Our target is a bacterial ParE-like toxin from a type II ParDE toxin-antitoxin system. Here is its sequence: MSRRLLFLPDARREFLSAVALYEEARPGLGAEFARAVEQAAGRALAFPRSGEPSVADTRCVGVAGFPFSLSYRSQGDGALLVLAVARPSRWNYWGGVTRRG

And here is our starting design, a 94-residue minibinder: DEEEEKKEKKLIKKIVKKLEEKIDELDEAIEKGDKEEVKKRAKRMISMFEVVLAIFRFDKKFGAFQDFLEGLFKKVNSRVGKVLEKLFKFLKKQ

Folding the sequences together gives this model.
């Protein structure tokens, strides 16, 4: 039995924006970021309750090597919903993860 | 959310356009026979292509951009293949 993980449109845009930003800063860094996000998503899938608890029944898992985290929430069917791909100190500024999902 | 999906598509198109620009730049350097410029532009084009591949793999794994991205990826992948063939021929002659 496999658990599903879905990204909200806001989180997808944040992911793409960060990939573009990192690649502009240094060739190859965007691809490194994308791999790190994929790995963070995999950790959340494997151990959904191991993420740092946060506001509004969300949890966070860090993106290794980058100052980013995935903010996610469990759905009733066991699926995970990634609400944000953002710096931990900034996601409350963007109208909060509480308004997403 | 239809509005956010439009923003996503625009951002993906921008990233792919940057790759296409680097393909054009590499192709130009090969045509001029500028060995040092070919080396620089090849590294930059390949690095940007890896970004596009990472986005495509992310989509395959998480289902984020499928309908839109598949057609776009096929086109850009064909262009990369063609310029890589030119690059290999150029390097063999060196």
């Amino acid at each position: 039995m496999s658990r599903r993980l879905l990204f909200l449109p806001d989180a997808r845009r944040e992911f793409l924006s960060a990939v573009a930003l990192y690649e502009e800063a240094r060739p190859g860094l965007g691809a490194e970021f994308a791999r790190a996000v994929e790995q963070a998503a995999g950790r959340a899938l494997a151990f959904p309750r191991s993420g740092e608890p946060s506001v509004a029944d969300t949890r966070c898992v860090g993106v290794a090597g980058f100052p980013f985290s995935l903010s996610y929430r469990s759905q009733g069917d066991g699926a995970l919903l990634v609400l944000a791909v953002a710096r931990p100190s900034r996601w409350n500024y963007w109208g909060g993860v509480t308004r997403r999902g | 959310d239809e509005e956010e999906e439009k923003k996503e598509k625009k951002l993906i198109k921008k990233i792919v356009k940057k790759l296409e620009e680097k393909i054009d730049e590499l192709d130009e350097a090969i045509e001029k026979g500028d060995k040092e410029e070919v080396k620089k532009r090849a590294k930059r084009m390949i690095s940007m292509f890896e970004v596009v591949l990472a986005i495509f793999r992310f989509d395959k794994k998480f289902g984020a951009f499928q309908d839109f991205l598949e057609g776009l990826f096929k086109k850009v992948n064909s262009r990369v293949g063609k310029v890589l063939e030119k690059l290999f021929k150029f390097l063999k002659k060196q």

The site is mostly helical. On the target, a helix running from P9 to E24 offers the charged R12, R13 and E23 alongside the nonpolar F15, L16, V19 and A20. A loop through P27 and G28 leads to another helix, carrying A31, A34, E38 and A41, while a strand contributes L5 and F7. The binder meets this surface with its first two helices and a loop.

Every structure and effect we discuss is computed, with the predicted complex judged at its interface; nothing is measured. Each step is compared with the current lead, which to begin with is the starting design.

## Step 1: position 15

We swap I to F at position 15, in the binder's first helix, and predicted affinity is about unchanged. Isoleucine rests against the target's A20, and the ring also reaches V19. Meanwhile, the binder's A64 and F65 lose touch with the target's R12 and L16, respectively, so gains and losses may cancel. We keep isoleucine.

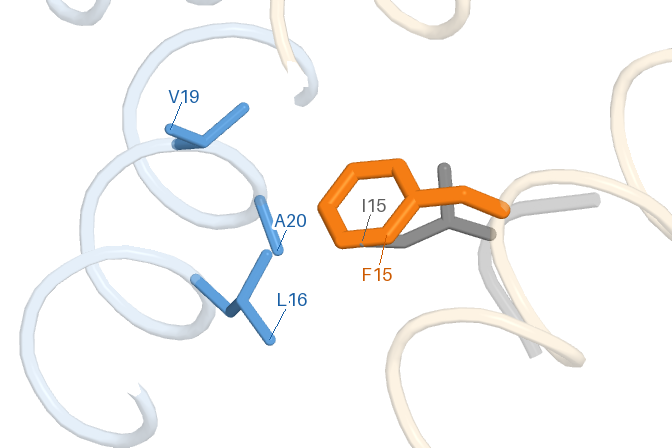
I to F at position 15 near L16, V19 and A20, with the old side chain gray, the new one orange and target residues blue. Each close-up shows one of several predicted models, with close polar atoms joined by dashes; the text goes by what most predictions agree on, which may be fewer bonds.

## Step 2: positions 4, 50 and 54

Next come E to A at position 4, E to D at position 50 and A to T at position 54. Predicted affinity decreases. In the first helix, alanine gives up a salt bridge to the target's R13. In the second, D50 gains one to the target's R35, and T54 settles against its A34. The binder's A64 and F65 lose the same contacts as before. We cannot divide the blame from this step alone, and the lead stays.

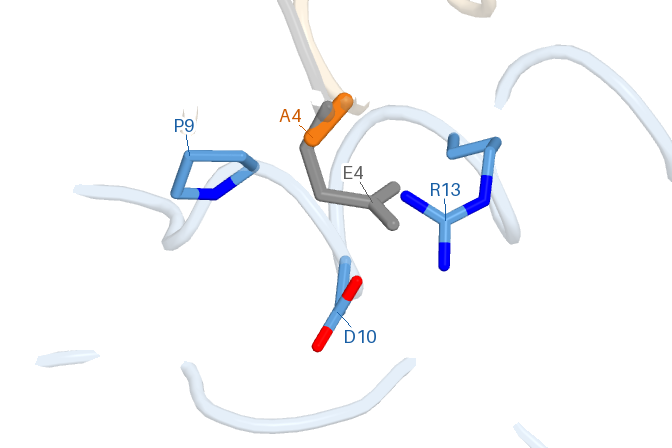
E to A at position 4, beside the target's P9, D10 and R13.

## Step 3: positions 11, 51 and 61

With L to F at position 11, V to I at position 51 and K to R at position 61, the modelled interaction gets much weaker. In the lead, L11 lies on the target's L16 and S17, V51 fits against its E23, G30 and A31, and K61 pairs with its E38. All the replacements are larger, so crowding is plausible, but there is no reliable bound structure to check. We drop all three.

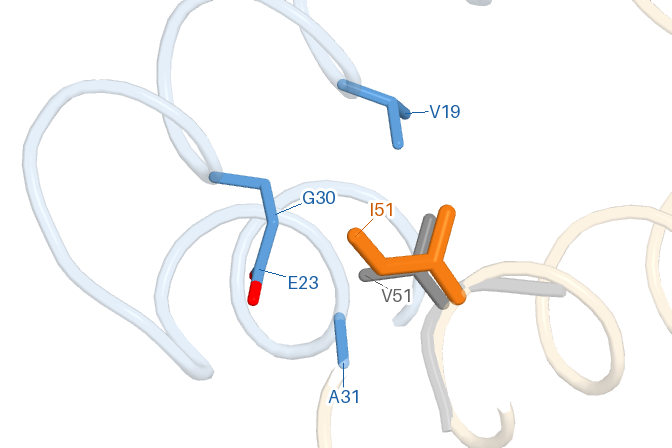
V to I at position 51, near the target's V19, E23, G30 and A31.

## Step 4: position 4

Swapping E to D at position 4 leaves predicted affinity essentially level. The shorter acid still touches the target's P9, still sits near the like charge of D10, and still forms the salt bridge with R13. Either length seems to serve, and the lead retains glutamate.

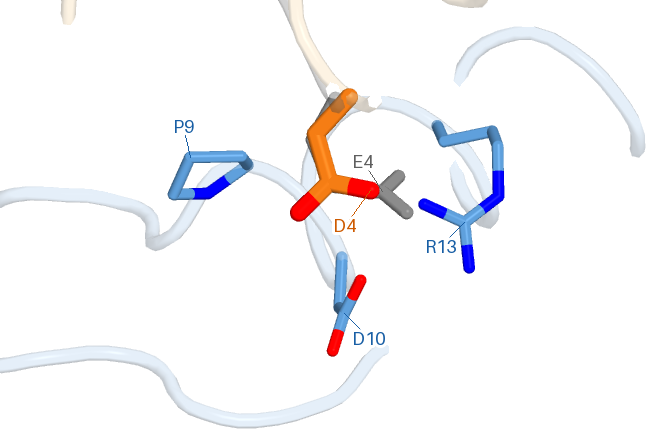
E to D at position 4, with the target's P9, D10 and R13.

## Step 5: position 8

One helical turn along, we swap E to Q at position 8. The predicted effect is negative. Glutamate forms a salt bridge with the target's R12. Glutamine, similar in shape but neutral, hydrogen-bonds to R12 and the backbone of P9 instead, while the binder's F65 comes off the target's L16. The new bonds apparently do not replace the charge pair, so E8 stays.

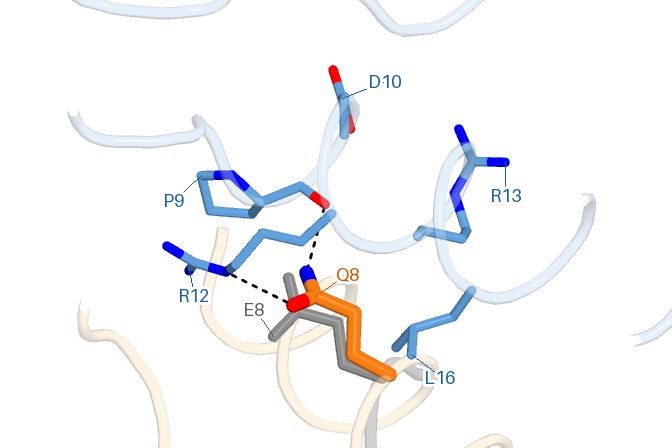
E to Q at position 8, among the target's P9, R12, R13 and L16.

## Step 6: position 8

What about E to H at position 8? Predicted affinity is lower. Histidine hydrogen-bonds to the target's backbone at P9 and R13, but the R12 salt bridge is gone, and the binder's A64 and F65 lose contacts. Both largely neutral replacements suggest that the charge matters, and we keep glutamate.

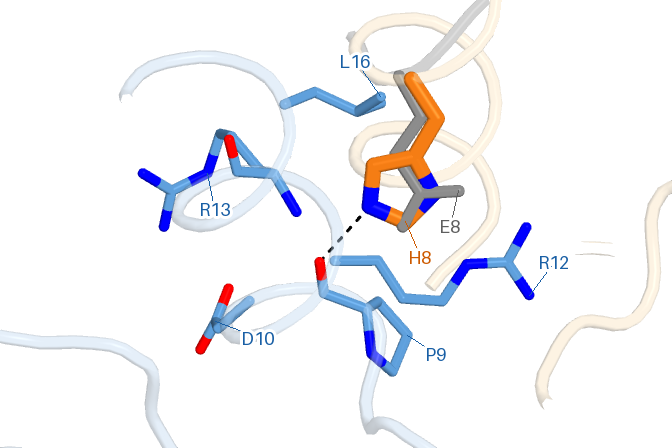
E to H at position 8, near the target's P9, R12 and R13.

## Step 7: positions 4, 11 and 58

Now we combine E to D at position 4, L to R at position 11 and F to I at position 58. Predicted affinity decreases sharply. R11 puts a positive charge beside the target's R13, and D4 no longer pairs with that arginine. I58 keeps contact with the target's F15 and reaches E38, but loses F7. Since D4 alone is tolerated, suspicion falls on charge repulsion, the missing ring, or both. The lead is unchanged.

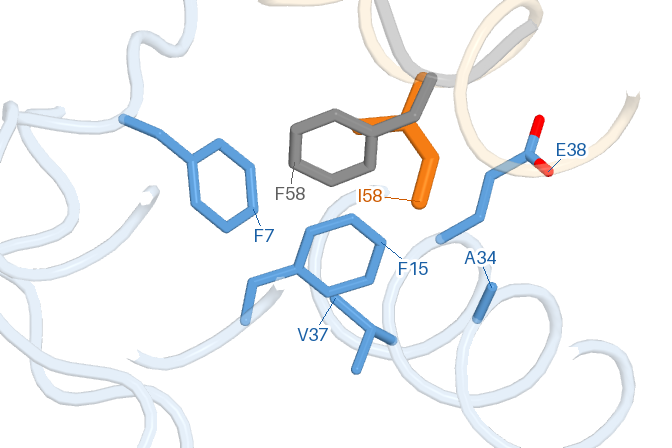
F to I at position 58, near the target's F7, F15 and E38.

## Step 8: positions 4, 5 and 11

Here we have E to D at position 4, E to K at position 5 and L to E at position 11. The modelled interaction is about as strong as before. D4 loses the salt bridge to the target's R13 but also moves clear of D10. Position 5 goes from grazing the target's R12 to no lasting contact, and E11 still leans on the target's L16. In this company, neither the R13 bridge nor leucine looks essential. We carry nothing forward.

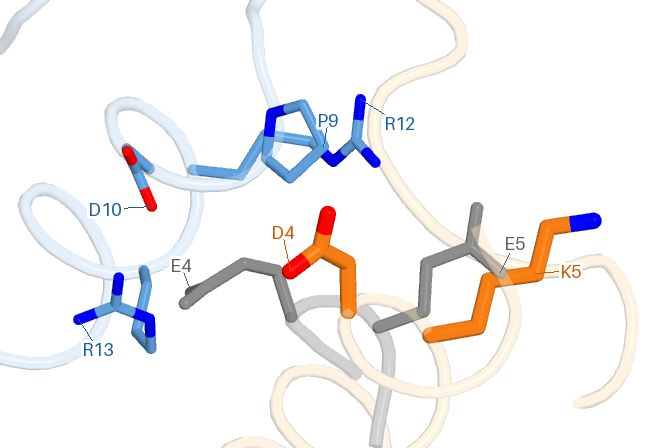
E to D at position 4 and E to K at position 5, by the target's P9, D10, R12 and R13.

## Step 9: positions 4, 15 and 54

We try E to R at position 4, I to L at position 15 and A to S at position 54. Predicted affinity is much lower. R4 cannot form a salt bridge with the target's R13, and the binder's K7 loses contact there too. L15 still meets the target's A20, and S54, like alanine, only brushes its A31 and A34. The charge reversal or the new hydroxyl could be responsible, but neither is isolated. The lead holds.

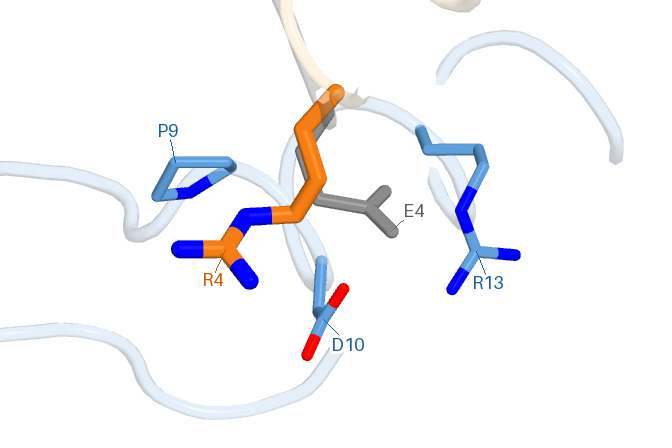
E to R at position 4, next to the target's P9, D10 and R13.

## Step 10: position 58

For F to K at position 58, the predicted effect is strongly negative. The binder's phenylalanine nestles against the target's F7 and F15; with lysine, no dependable complex emerges. Putting a charge into this aromatic cluster is probably costly, and the ring's packing goes too. F58 remains.

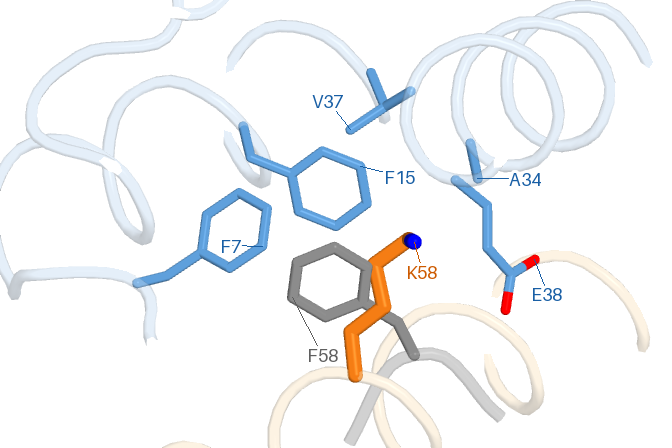
F to K at position 58, near the target's F7, F15 and E38.

## Step 11: position 47

In the second helix, we swap S to D at position 47, and the modelled interaction gets weaker. Serine hydrogen-bonds to the target's E23 and the backbone of G28. Aspartate keeps only the contact with P27. An acid near E23 and the target's loop is likely a poor fit, and we leave it behind.

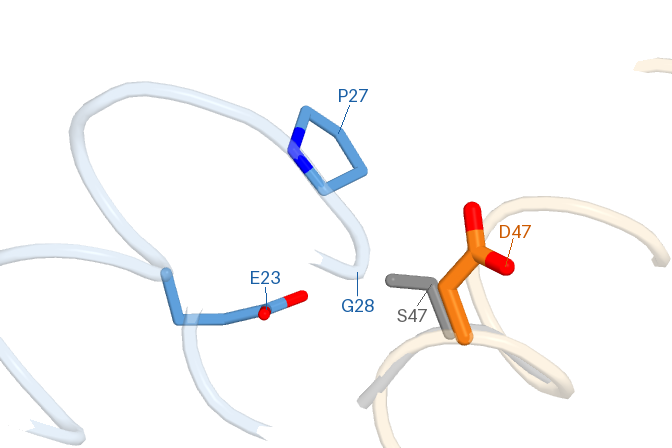
S to D at position 47, beside the target's E23, P27 and G28.

## Step 12: position 54

When we swap A to F at position 54, predicted affinity decreases steeply. Alanine only skims the target's A31 and A34, which might look like spare room. Yet phenylalanine yields no trustworthy bound arrangement, suggesting that the helices approach too closely for a ring. We keep alanine.

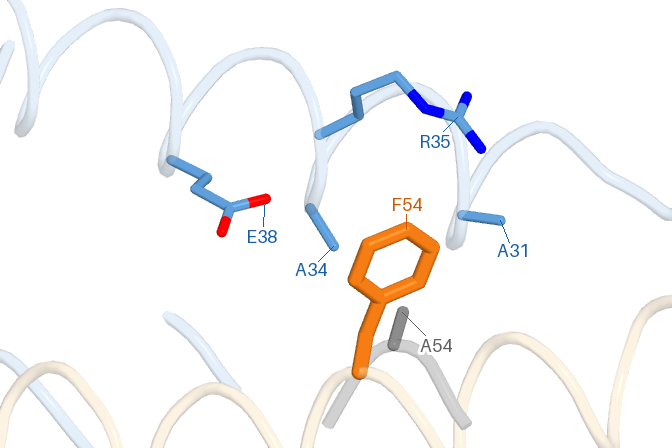
A to F at position 54, facing the target's A31, A34, R35 and E38.

## Step 13: position 54

Now we take A to T at position 54 by itself. Predicted affinity is far lower. Threonine presses on the target's A34, and the binder's M48 gains contact with the target's E23, so the contacts offer no obvious explanation. Perhaps a branched, polar side chain suits this tight spot poorly, although the loss is milder alongside the other swaps of step 2. A54 stays.

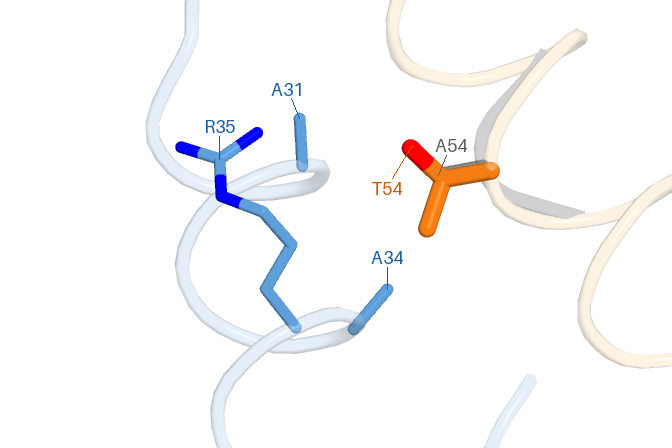
A to T at position 54, opposite the target's A31, A34 and R35.

## Step 14: position 56

We swap F to R at position 56, also in the second helix. Predicted affinity increases. Neither side chain keeps in contact with the target, so direct contacts do not explain this. An indirect effect on the binder's own structure is possible. The design with R56 becomes the current lead.

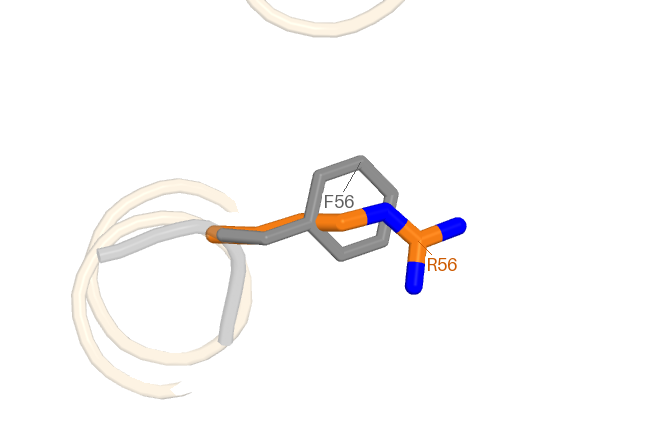
F to R at position 56, with no target residue close enough to draw.

## Step 15: positions 8, 48 and 62

Into this lead go E to D at position 8, M to Q at position 48 and F to Y at position 62. The predicted effect is negative. D8 preserves the salt bridge to the target's R12, and Q48, like methionine, scarcely meets its E23. Y62 holds on to the target's L5 and F7 but loses E38 and A41. The hydroxyl may disturb this largely nonpolar patch, though the other swaps could contribute. None is kept.

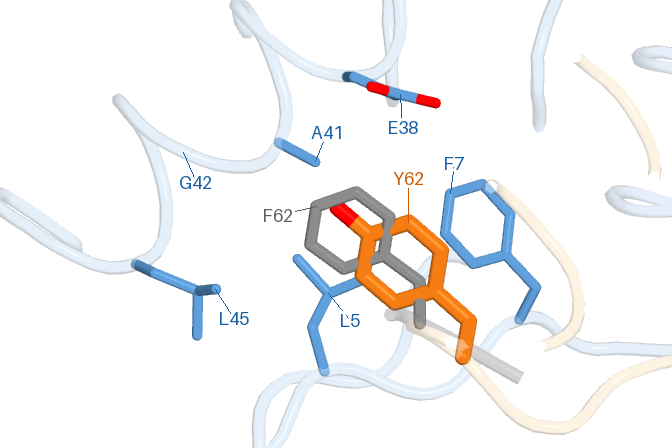
F to Y at position 62, among the target's L5, F7, E38 and A41.

## Step 16: positions 47, 51 and 59

We combine S to G at position 47, V to A at position 51 and D to Q at position 59. The modelled interaction gets much stronger. G47 leaves the target's P27 and just grazes E23 and G28. A51 keeps the target's E23 but releases G30 and A31. Q59 lightly touches the target's R12 and L16, where aspartate had no stable contact.

Look also at the unchanged binder residues: R44 now hydrogen-bonds to the target's E24 backbone, E8 contacts its R13, and I15 reaches its L16. Smaller side chains may let the helices seat better, but the credit belongs to the set. All three join R56 in the current lead.

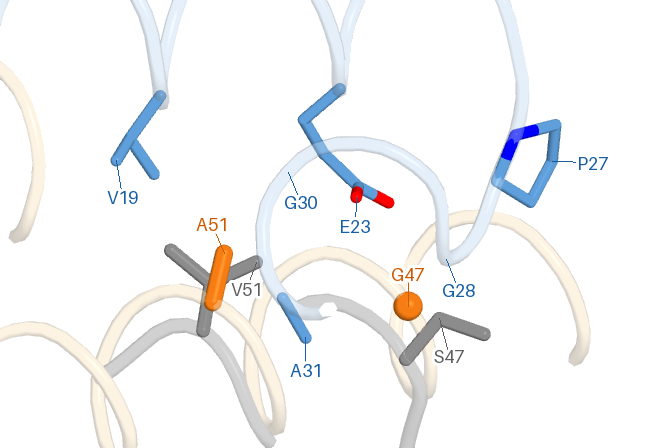
V to A at position 51 and S to G at position 47, near the target's E23, P27, G28, G30 and A31.

## Step 17: positions 43, 55 and 57

With K to D at position 43, I to V at position 55 and R to Q at position 57, predicted affinity is much lower. Position 43 hardly touches the target's P27 either way. The shorter V55 keeps the target's L16 but loses V19, while Q57 gains a hydrogen bond to its E38. The binder's R44 loses its bond to the target's E24 backbone, and E4 and E8 shed contacts. Thinner packing and reduced positive charge may both matter. We keep the lead.

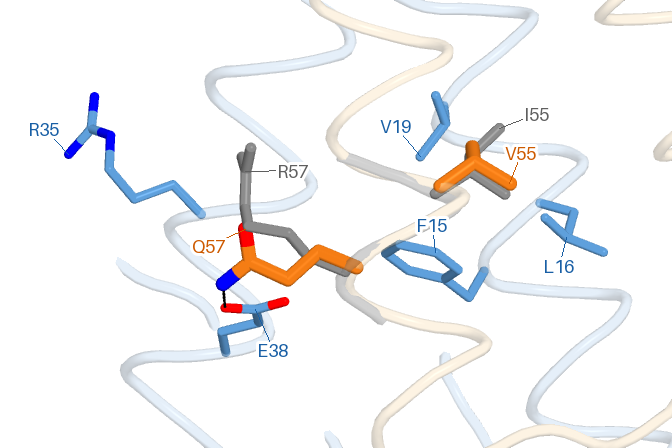
I to V at position 55 and R to Q at position 57, near the target's L16, V19 and E38.

## What this target wants

The best design overall comes from step 16, carrying G47, A51, R56 and Q59. Its predicted affinity is far higher than at the start, and its interface is modelled with confidence.

Here is its sequence: DEEEEKKEKKLIKKIVKKLEEKIDELDEAIEKGDKEEVKKRAKRMIGMFEAVLAIRRFQKKFGAFQDFLEGLFKKVNSRVGKVLEKLFKFLKKQ

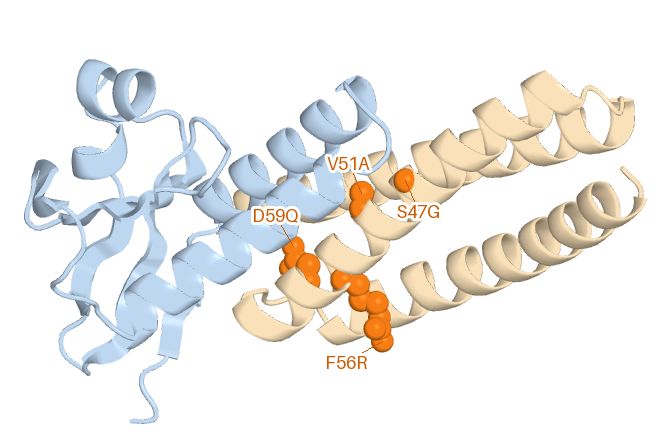
The final complex, with the target pale blue, the binder pale orange and side chains that differ from the start as orange spheres.

The predictions favor a nonpolar center. The binder's L11, I12, I15 and I55 gather around the target's L16, with some latitude at positions 11 and 15. The binder's F58 and F62 cover the target's F7, reaching F15 and L5, respectively.

Around that center, they favor complementary polar groups: glutamate at position 8 for the target's R12, either acid at position 4 for its R13, K61 for its E38, and R44 for its backbone at E23 and E24. Along the second helix they favor small side chains, with alanine at 54, and G47 and A51 as part of a set with Q59. Arginine is preferred to phenylalanine at 56, for reasons the contacts leave open.

They argue against neutralizing position 8, an acid at 47, enlarging 54 and lysine at 58. More tentatively, since those swaps come in combinations, they disfavor arginine at 4 or 11, beside the target's R13.